Designing a minibinder against a DUF3168 protein

The surface this binder covers is a stretch of beta sheet and its bordering loops on a DUF3168 domain-containing protein from Sphingomonadaceae. It mixes aspartates and arginines with threonines, small hydrophobic side chains, prolines and a tryptophan.

Target sequence: MSAGGELQTAIASALAGVEVTGVFDGPPARAAYPYVALDATTESDWGHKSGVGREVLVAITLWDDQPVRLHGLADQVEAALEGLTAVEGWQLVTMQLVRRRVVRDVAGPWAAAIDYRARMLSSRQ

Starting binder, 68 residues: MPAPTREEQRRAWRIERRLIFGDPDDLSDDERRRLMDELARFFDRVAESGEEPAEWIVFGYRQFLRLQ

In silico complex, binder last:
């Protein structure tokens, strides 16, 4: 129903073709590499004069212990999100990449943070 | 000593993402210090809970130590 809730559902579906062990709502306690943590719960009004507009900040974190695989999977995540066209009850006006950054823990995994800004209009009149 | 709730963990996670992966120009020195202090308290709570910390917490703690 909310823009963020419907967008999160659509993103999870779009990522179904990406070869990860799971796509989780927020950070899981434990999961097998590679996996995605997704957070689309930050939304605000997008001051659109002709309808109900929402801006949703999408925070995606991809975790892996293999850096070449991580970068490849990050490319696939971006392609899936930028190919996204339909969100139930909302027109997806833009899906703009804000930032992609990869950080490695010396003893642990590699993590890719991929941030998007989505701007959406309600399809209801 | 109860472990942090899911909501507290999601907030801590968002703070980690801002500090570790974010643009340093997006935070004033005062705001950065406040977020670092909040994250330190979160790590203390996790340690005091006695529960094995989630991997993202361990990762964040290691990065937090490097940011100090």
């Amino acid at each position: 129903m909310s823009a963020g809730g419907e967008l999160q559902t659509a993103i999870a579906s779009a990522l179904a073709g990406v070869e990860v062990t799971g796509v989780f709502d927020g950070p899981p306690a434990r999961a097998a590499y590679p996996y995605v943590a997704l957070d689309a719960t930050t939304e605000s009004d997008w001051g659109h004069k002709s309808g109900v507009g929402r801006e949703v900040l999408v925070a995606i974190t991809l975790w892996d212990d293999q850096p070449v695989r991580l970068h490849g999977l990050a490319d696939q995540v971006e392609a899936a999100l930028e190919g996204l066209t339909a969100v139930e009850g909302w027109q997806l006006v833009t899906m703009q990449l804000v930032r992609r950054r990869v950080v490695r823990d010396v003893a642990g995994p590699w993590a890719a943070a991929i941030d998007y800004r989505a701007r959406m209009l309600s399809s209801r009149q | 000593m109860p472990a942090p709730t899911r909501e507290e963990q999601r907030r801590a996670w968002r703070i980690e993402r801002r500090l570790i992966f974010g643009d340093p120009d997006d935070l004033s020195d005062d705001e950065r210090r406040r977020l670092m202090d909040e994250l330190a308290r979160f790590f203390d709570r996790v340690a005091e809970s006695g529960e094995e910390p989630a991997e993202w917490i361990v990762f964040g703690y290691r990065q937090f130590l490097r940011l100090q």

The binder meets this surface with its first and third helices and nearby loops. Each design is made from the current lead, the best sequence so far, and compared with it. All structures and binding outcomes here come from computation, not from experiment.

Replacing arginine 14 with asparagine and glutamate 52 with methionine leaves predicted binding about unchanged. On helix 1, Arg14 forms a salt bridge with target Asp39 and a hydrogen bond with target Thr41, whereas the shorter asparagine only grazes the aspartate. Loop residue 52 loses its salt bridge to target Arg30. These links appear dispensable here, but the starting sequence remains the current lead.

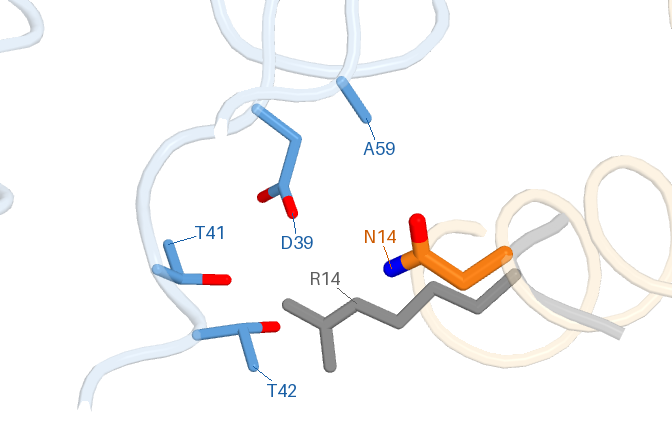
Arginine 14 to asparagine, with the old side chain gray, the new one orange, and target Asp39, Thr41, Thr42 and Ala59 blue. In every panel, a dashed line is a polar contact in that particular model; the text goes by what most predictions agree on, which may be fewer bonds.

Changing arginine 17 to tyrosine and tryptophan 56 to tyrosine is expected to reduce affinity. From helix 1, Arg17 lies against the target's Ala59 and Ala113, hydrogen bonds to its Thr61 and Ile60 backbone, and pairs with its Asp115. Trp56, on helix 3, rests on target Pro27 and Trp63. The variant cannot be placed reliably on the target, so its contacts are unknown.

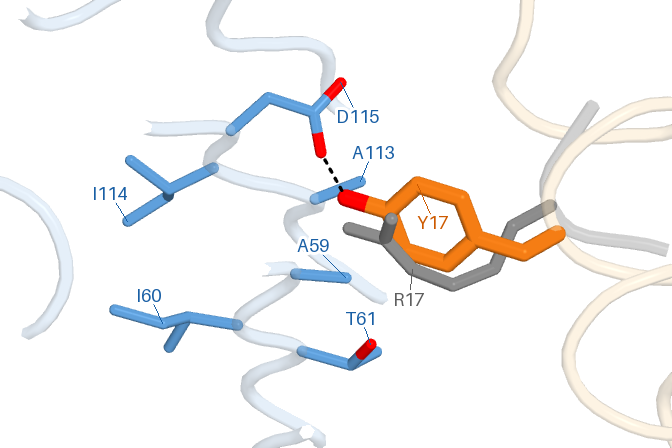
Arginine 17 to tyrosine, near target Ala59, Thr61 and Asp115.

With arginine 6 to tyrosine and alanine 54 to proline, predicted binding is improved. Tyr6, on helix 1, gives up a salt bridge to target Asp25 but keeps the hydrogen bond to its backbone, adding packing and a backbone bond at target Pro27. Pro54 touches target Ala29 as alanine did, and may stiffen the binder's loop. Either could be responsible, and both enter the current lead.

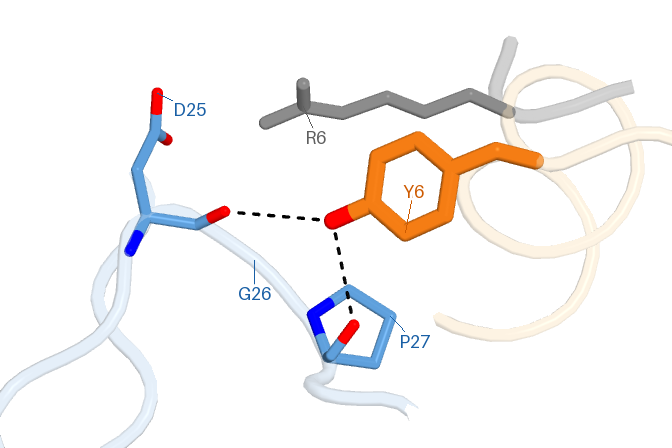
Arginine 6 to tyrosine, beside target Asp25, Gly26 and Pro27.

Tryptophan 13 to asparagine with phenylalanine 59 to tyrosine leaves predicted affinity much the same. On helix 1, Trp13 covers target Gly26, Pro27, Ala37 and Asp39; asparagine reaches only the proline. On helix 3, Tyr59 keeps target Trp63 and Pro109 but loses Val103 through Asp105. A new hydrogen bond from binder Gln63 to target Asp105 may compensate. Neither replacement is kept.

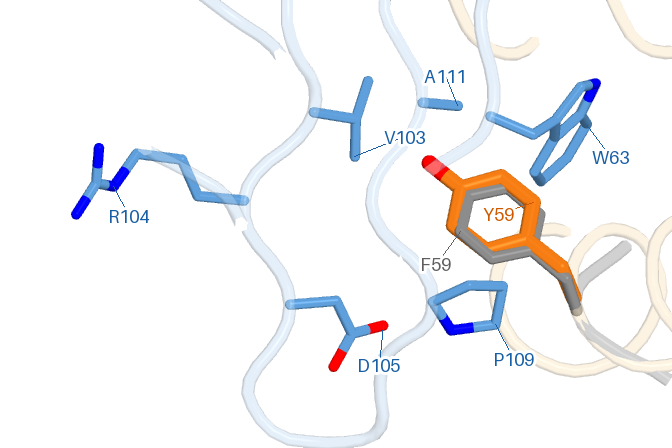
Phenylalanine 59 to tyrosine, among target Trp63, Val103, Asp105 and Pro109.

The modelled interface deteriorates sharply with arginine 14 to leucine and arginine 17 to methionine. Leu14 touches target Asp39 and Met17 touches target Thr61, but neither side chain can supply the arginines' salt bridges and hydrogen bonds. Since an earlier design tolerates losing Arg14, position 17 is the likelier cause, though leucine against a carboxylate may also carry a cost.

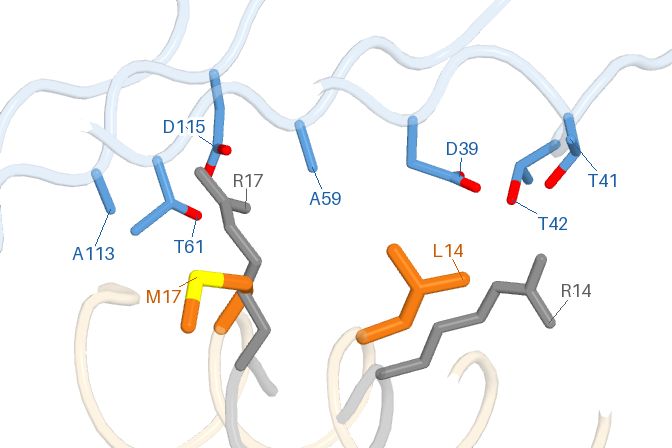
Arginine 17 to methionine and arginine 14 to leucine, with target Asp39, Thr41, Thr61 and Asp115.

Predicted affinity is much lower for phenylalanine 21 to valine with tryptophan 56 to serine. Phe21, at the end of helix 1, covers target Val103, Ala111 and Ala113, while binder Trp56 covers target Pro27 and Trp63. Shrinking both probably removes too much hydrophobic surface, although no dependable bound arrangement emerges to check this against.

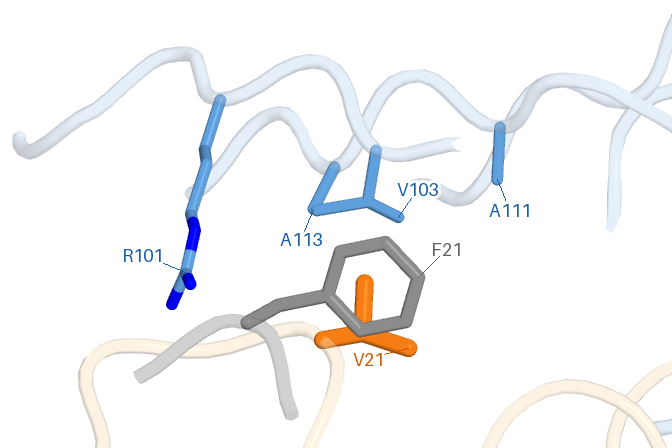
Phenylalanine 21 to valine, near target Val103, Ala111 and Ala113.

Arginine 10 to lysine plus arginine 62 to glutamine is expected to hurt badly. Arg10, on helix 1, bridges target Asp25 and Asp39, while lysine holds only Asp25. On helix 3, Gln62 still touches target Asp105 but has no charge to pair with it. Binder Tyr6 also lets go of target Pro27, so the cost may be spread over several places.

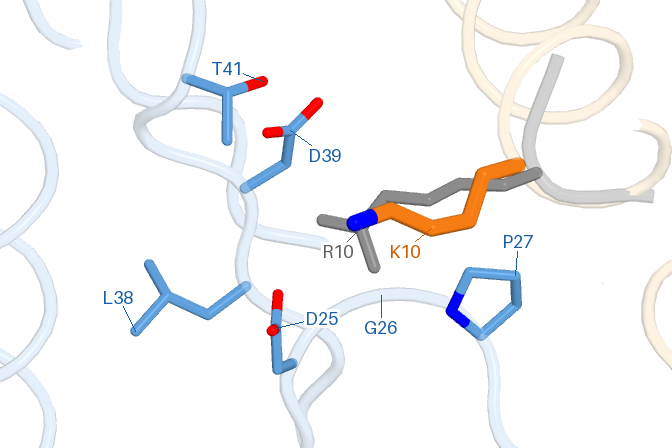
Arginine 10 to lysine, with target Asp25, Pro27 and Asp39.

For tyrosine 6 to serine and phenylalanine 21 to asparagine, predicted binding is reduced. Ser6 makes no lasting contact where tyrosine met target Asp25 and Pro27. Asn21 trades packing around target Val103 for hydrogen bonds with target Arg99, Ala113 and Asp115. Those bonds apparently do not repay the loss of both rings, perhaps because polar groups must shed water to form them.

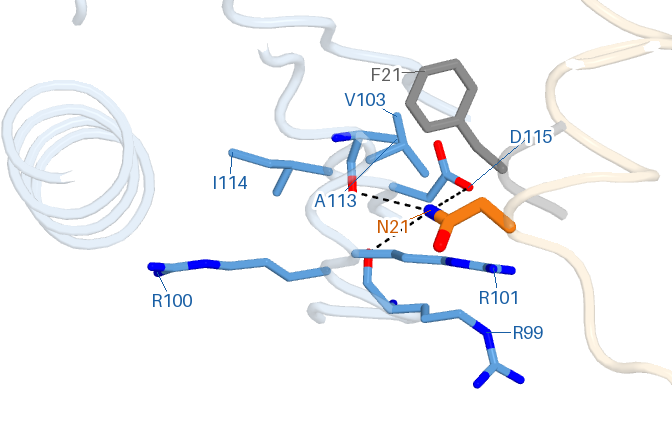
Phenylalanine 21 to asparagine, among target Arg99, Val103, Ala113 and Asp115.

A design combining arginine 17 to lysine with glutamate 55 to methionine has lower predicted affinity. Lys17 keeps the salt bridge to target Asp115, but loses the hydrogen bonds to target Ile60 and Thr61 and puts its charge near the target's positive Arg99. On helix 3, Met55 exchanges a hydrogen bond to target Tyr33 for contact with target Pro109. Charge alone may not be enough at position 17.

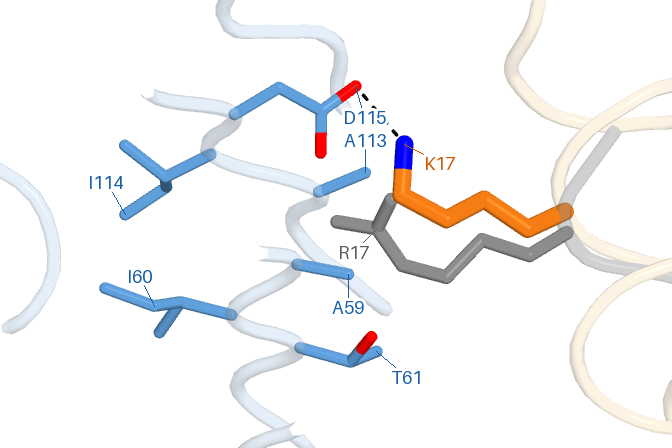
Arginine 17 to lysine, beside target Ile60, Thr61 and Asp115.

Taking arginine 10 to lysine and arginine 17 to lysine together greatly reduces predicted binding. Lys10 loses its salt bridges and merely brushes target Asp25 and Pro27, while Lys17 retains only target Ala59 and Asp115. Net charge is the same, which suggests that what matters is arginine's reach and its flat guanidinium group, able to bond in several directions at once.

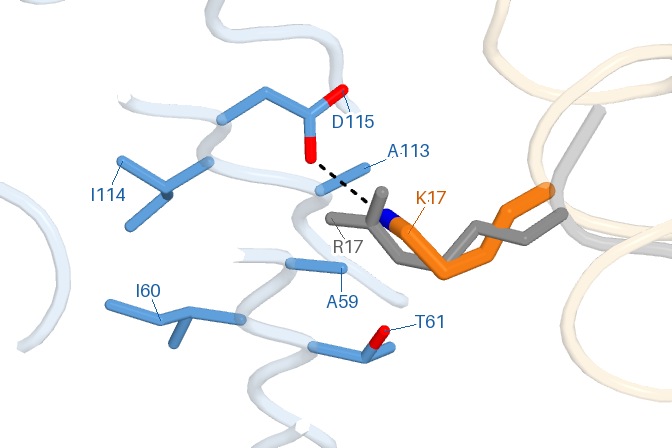
Arginine 17 to lysine, with target Ala59, Thr61, Ala113 and Asp115.

Tryptophan 13 to tyrosine with phenylalanine 21 to methionine is expected to enhance affinity. Tyr13 covers less surface but stays on target Pro27 and adds hydrogen bonds to target Thr61 and Trp63. Flexible Met21 keeps the target's Val103, Ala111 and Ala113 and also reaches that same threonine and tryptophan. The pair seems to fit the sheet more closely, and this design becomes the current lead.

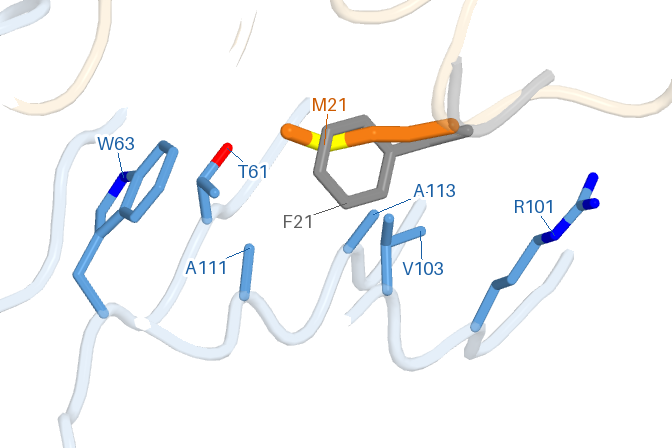
Phenylalanine 21 to methionine, among target Thr61, Trp63, Val103 and Ala113.

Predicted affinity falls steeply with arginine 10 to tryptophan and phenylalanine 59 to tyrosine. Trp10 lies against target Gly26, Pro27 and Asp39 but cannot form salt bridges. Tyr59 again covers only target Trp63 and Pro109, and binder Tyr13 loses its bond to that tryptophan. Because Tyr59 is tolerated in an earlier pairing, suspicion falls mainly on the loss of Arg10.

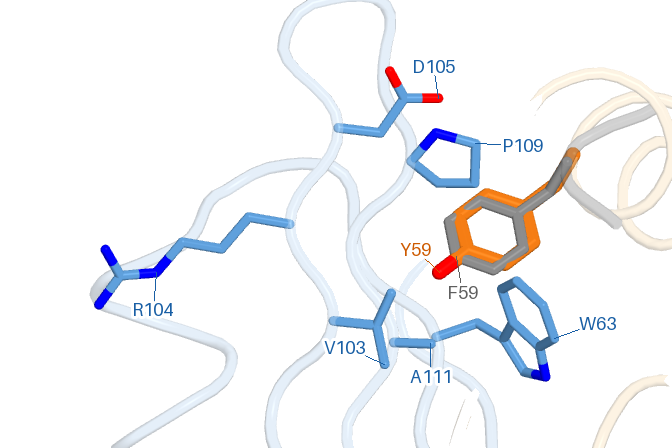
Phenylalanine 59 to tyrosine, near target Trp63, Val103, Pro109 and Ala111.

The modelled interface improves with glutamate 55 to glutamine and phenylalanine 59 to tryptophan. Gln55 leaves target Tyr33 to lie along the target's Arg30, hydrogen bonding to the backbone at Ala29 and Ala31. Trp59 keeps the hydrophobic patch around target Trp63 and bonds to the backbone of target Pro109, which phenylalanine's ring has no NH group to do. Binder Glu52 also pairs with target Arg30. Both replacements join the current lead, their separate contributions unresolved.

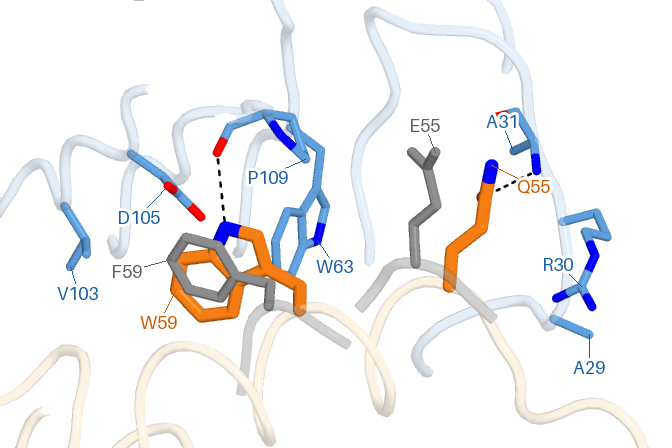
Phenylalanine 59 to tryptophan and glutamate 55 to glutamine, with target Ala29, Arg30, Ala31, Trp63 and Pro109.

Isoleucine 20 to tyrosine with aspartate 26 to proline is expected to hurt. Ile20, on helix 1, only skims target Val103, and Tyr20 bonds to target Arg101 through its backbone rather than its ring. Pro26 removes a salt bridge to target Arg99, and the binder's Gly22 and Asp23 lose their contacts too, suggesting that this loop is disturbed.

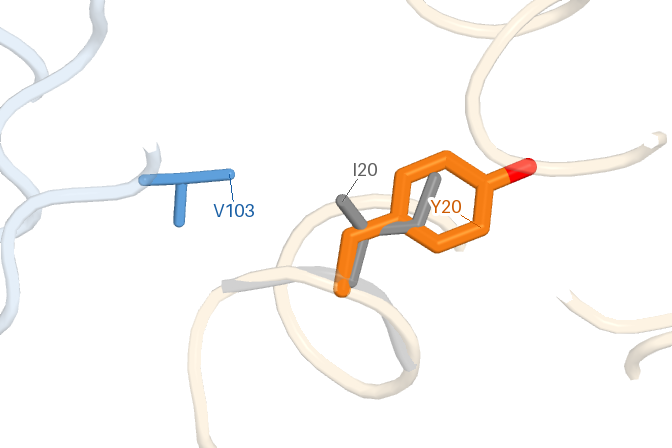
Isoleucine 20 to tyrosine, beside target Val103.

In the same loop, glycine 22 to glutamate and aspartate 23 to tyrosine leave predicted binding essentially unchanged. They swap partners: the backbone bond of residue 22 moves from target Arg101 to Arg99, and the packing of residue 23 moves the other way. Glu22 sits near the target's negative Asp115 and binder Asp26 loses its salt bridge, with no evident net cost. The current lead stands.

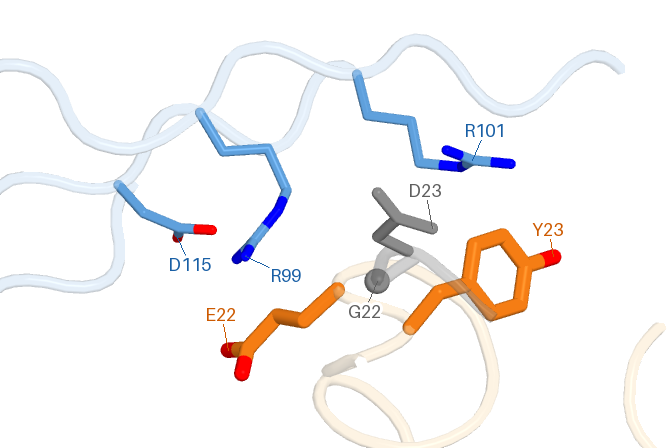
Glycine 22 to glutamate and aspartate 23 to tyrosine, near target Arg99, Arg101 and Asp115.

With arginine 17 to leucine and tryptophan 56 to tyrosine, predicted affinity is far lower. Leu17 touches only target Ala59, abandoning the polar network with target Ile60, Thr61 and Asp115. Tyr56 keeps target Pro27 and adds target Trp63, so the contacts point to position 17 as the probable cause.

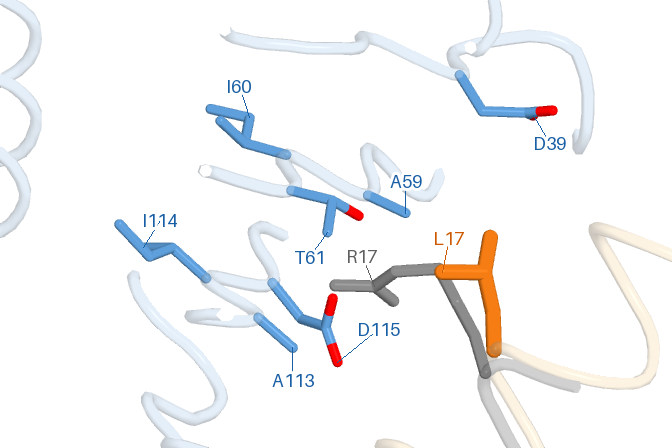
Arginine 17 to leucine, among target Ala59, Ile60, Thr61 and Asp115.

Changing glutamine 55 to leucine and glutamine 63 to lysine reduces predicted binding. On helix 3, Lys63 turns a hydrogen bond with target Asp105 into a salt bridge and bonds to the backbone of target Arg104. Leu55, however, releases the target loop from Ala29 to Ala31 and hardly reaches target Tyr33. That loss plausibly outweighs the new charge pair.

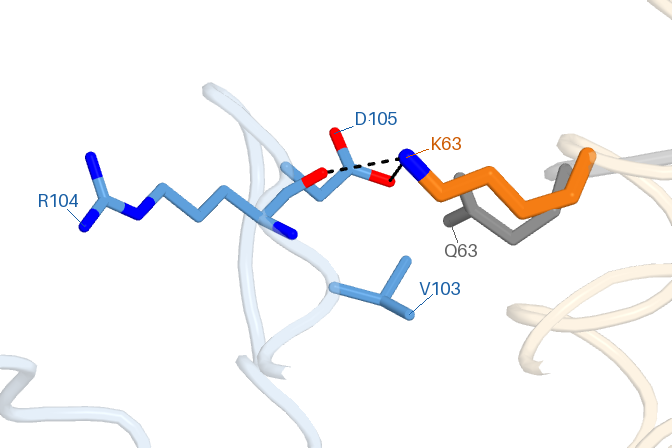
Glutamine 63 to lysine, beside target Val103, Arg104 and Asp105.

Returning tyrosine 13 to tryptophan and methionine 21 to phenylalanine is expected to reduce affinity. Trp13 regains its broader packing but lacks the hydrogen bond to target Thr61, and Phe21 reaches neither that threonine nor target Trp63. This agrees with the earlier forward change, again without separating the two positions.

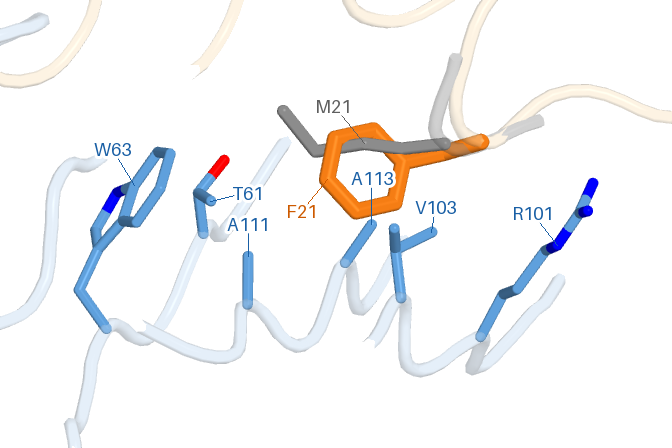
Methionine 21 to phenylalanine, with target Thr61, Trp63, Val103 and Ala113.

The modelled interface deteriorates greatly with tyrosine 6 to serine and glycine 22 to asparagine. Tyr6 by now only brushes target Asp25, serine makes no steady contact, and Asn22 keeps glycine's backbone bond to target Arg101. These small differences do not explain so large a drop. One possible contributor is binder Met21, which shifts from target Thr61 and Trp63 toward target Arg99 and Asp115.

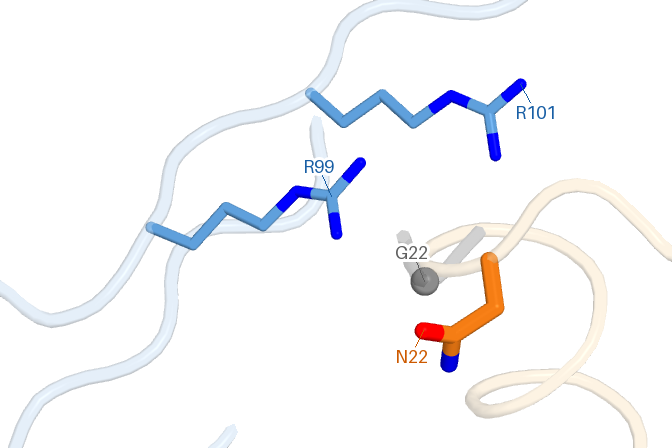
Glycine 22 to asparagine, near target Arg99 and Arg101.

The best design overall carries Tyr6, Tyr13, Met21, Pro54, Gln55 and Trp59. Its predicted binding is much improved over the start, and its interface is modelled with confidence.

Final sequence: MPAPTYEEQRRAYRIERRLIMGDPDDLSDDERRRLMDELARFFDRVAESGEEPPQWIVWGYRQFLRLQ

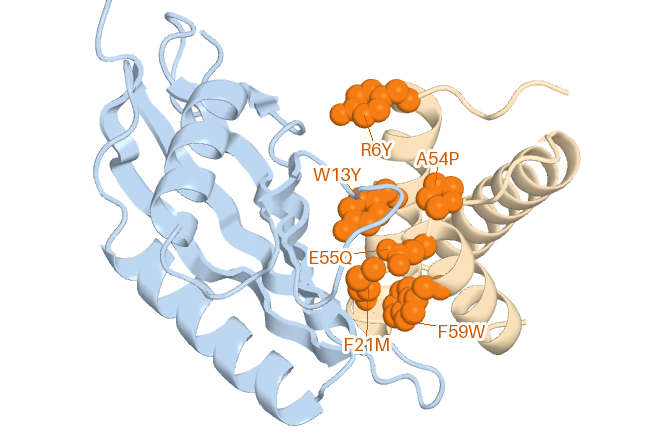
The final complex, with the target pale blue, the binder pale orange and side chains that differ from the start as orange spheres.

Against this target, the predictions favor arginine at binder positions 10 and 17, the first spanning target Asp25 and Asp39, the second linking target Ile60, Thr61 and Asp115. Every design that replaces either has lower predicted affinity, even with lysine, though each also carries a second replacement. The salt bridges from binder positions 14 and 52 seem less important.

Around the target's Thr61, Trp63 and Val103, they favor hydrophobic coverage with well-placed hydrogen bonds: binder Tyr13 together with a flexible Met21, and Trp59 together with a Gln55 that holds the target loop around Arg30. Near target Pro27 and Ala29, the preferred binder residues are Tyr6, Pro54 and Trp56, while Gly22 and Asp26 suit the loop facing target Arg99 and Arg101. The predictions argue against putting hydrophobic side chains in place of the key arginines, shrinking the large residues at binder positions 6, 21 and 56, or giving up close packing just to add a polar contact.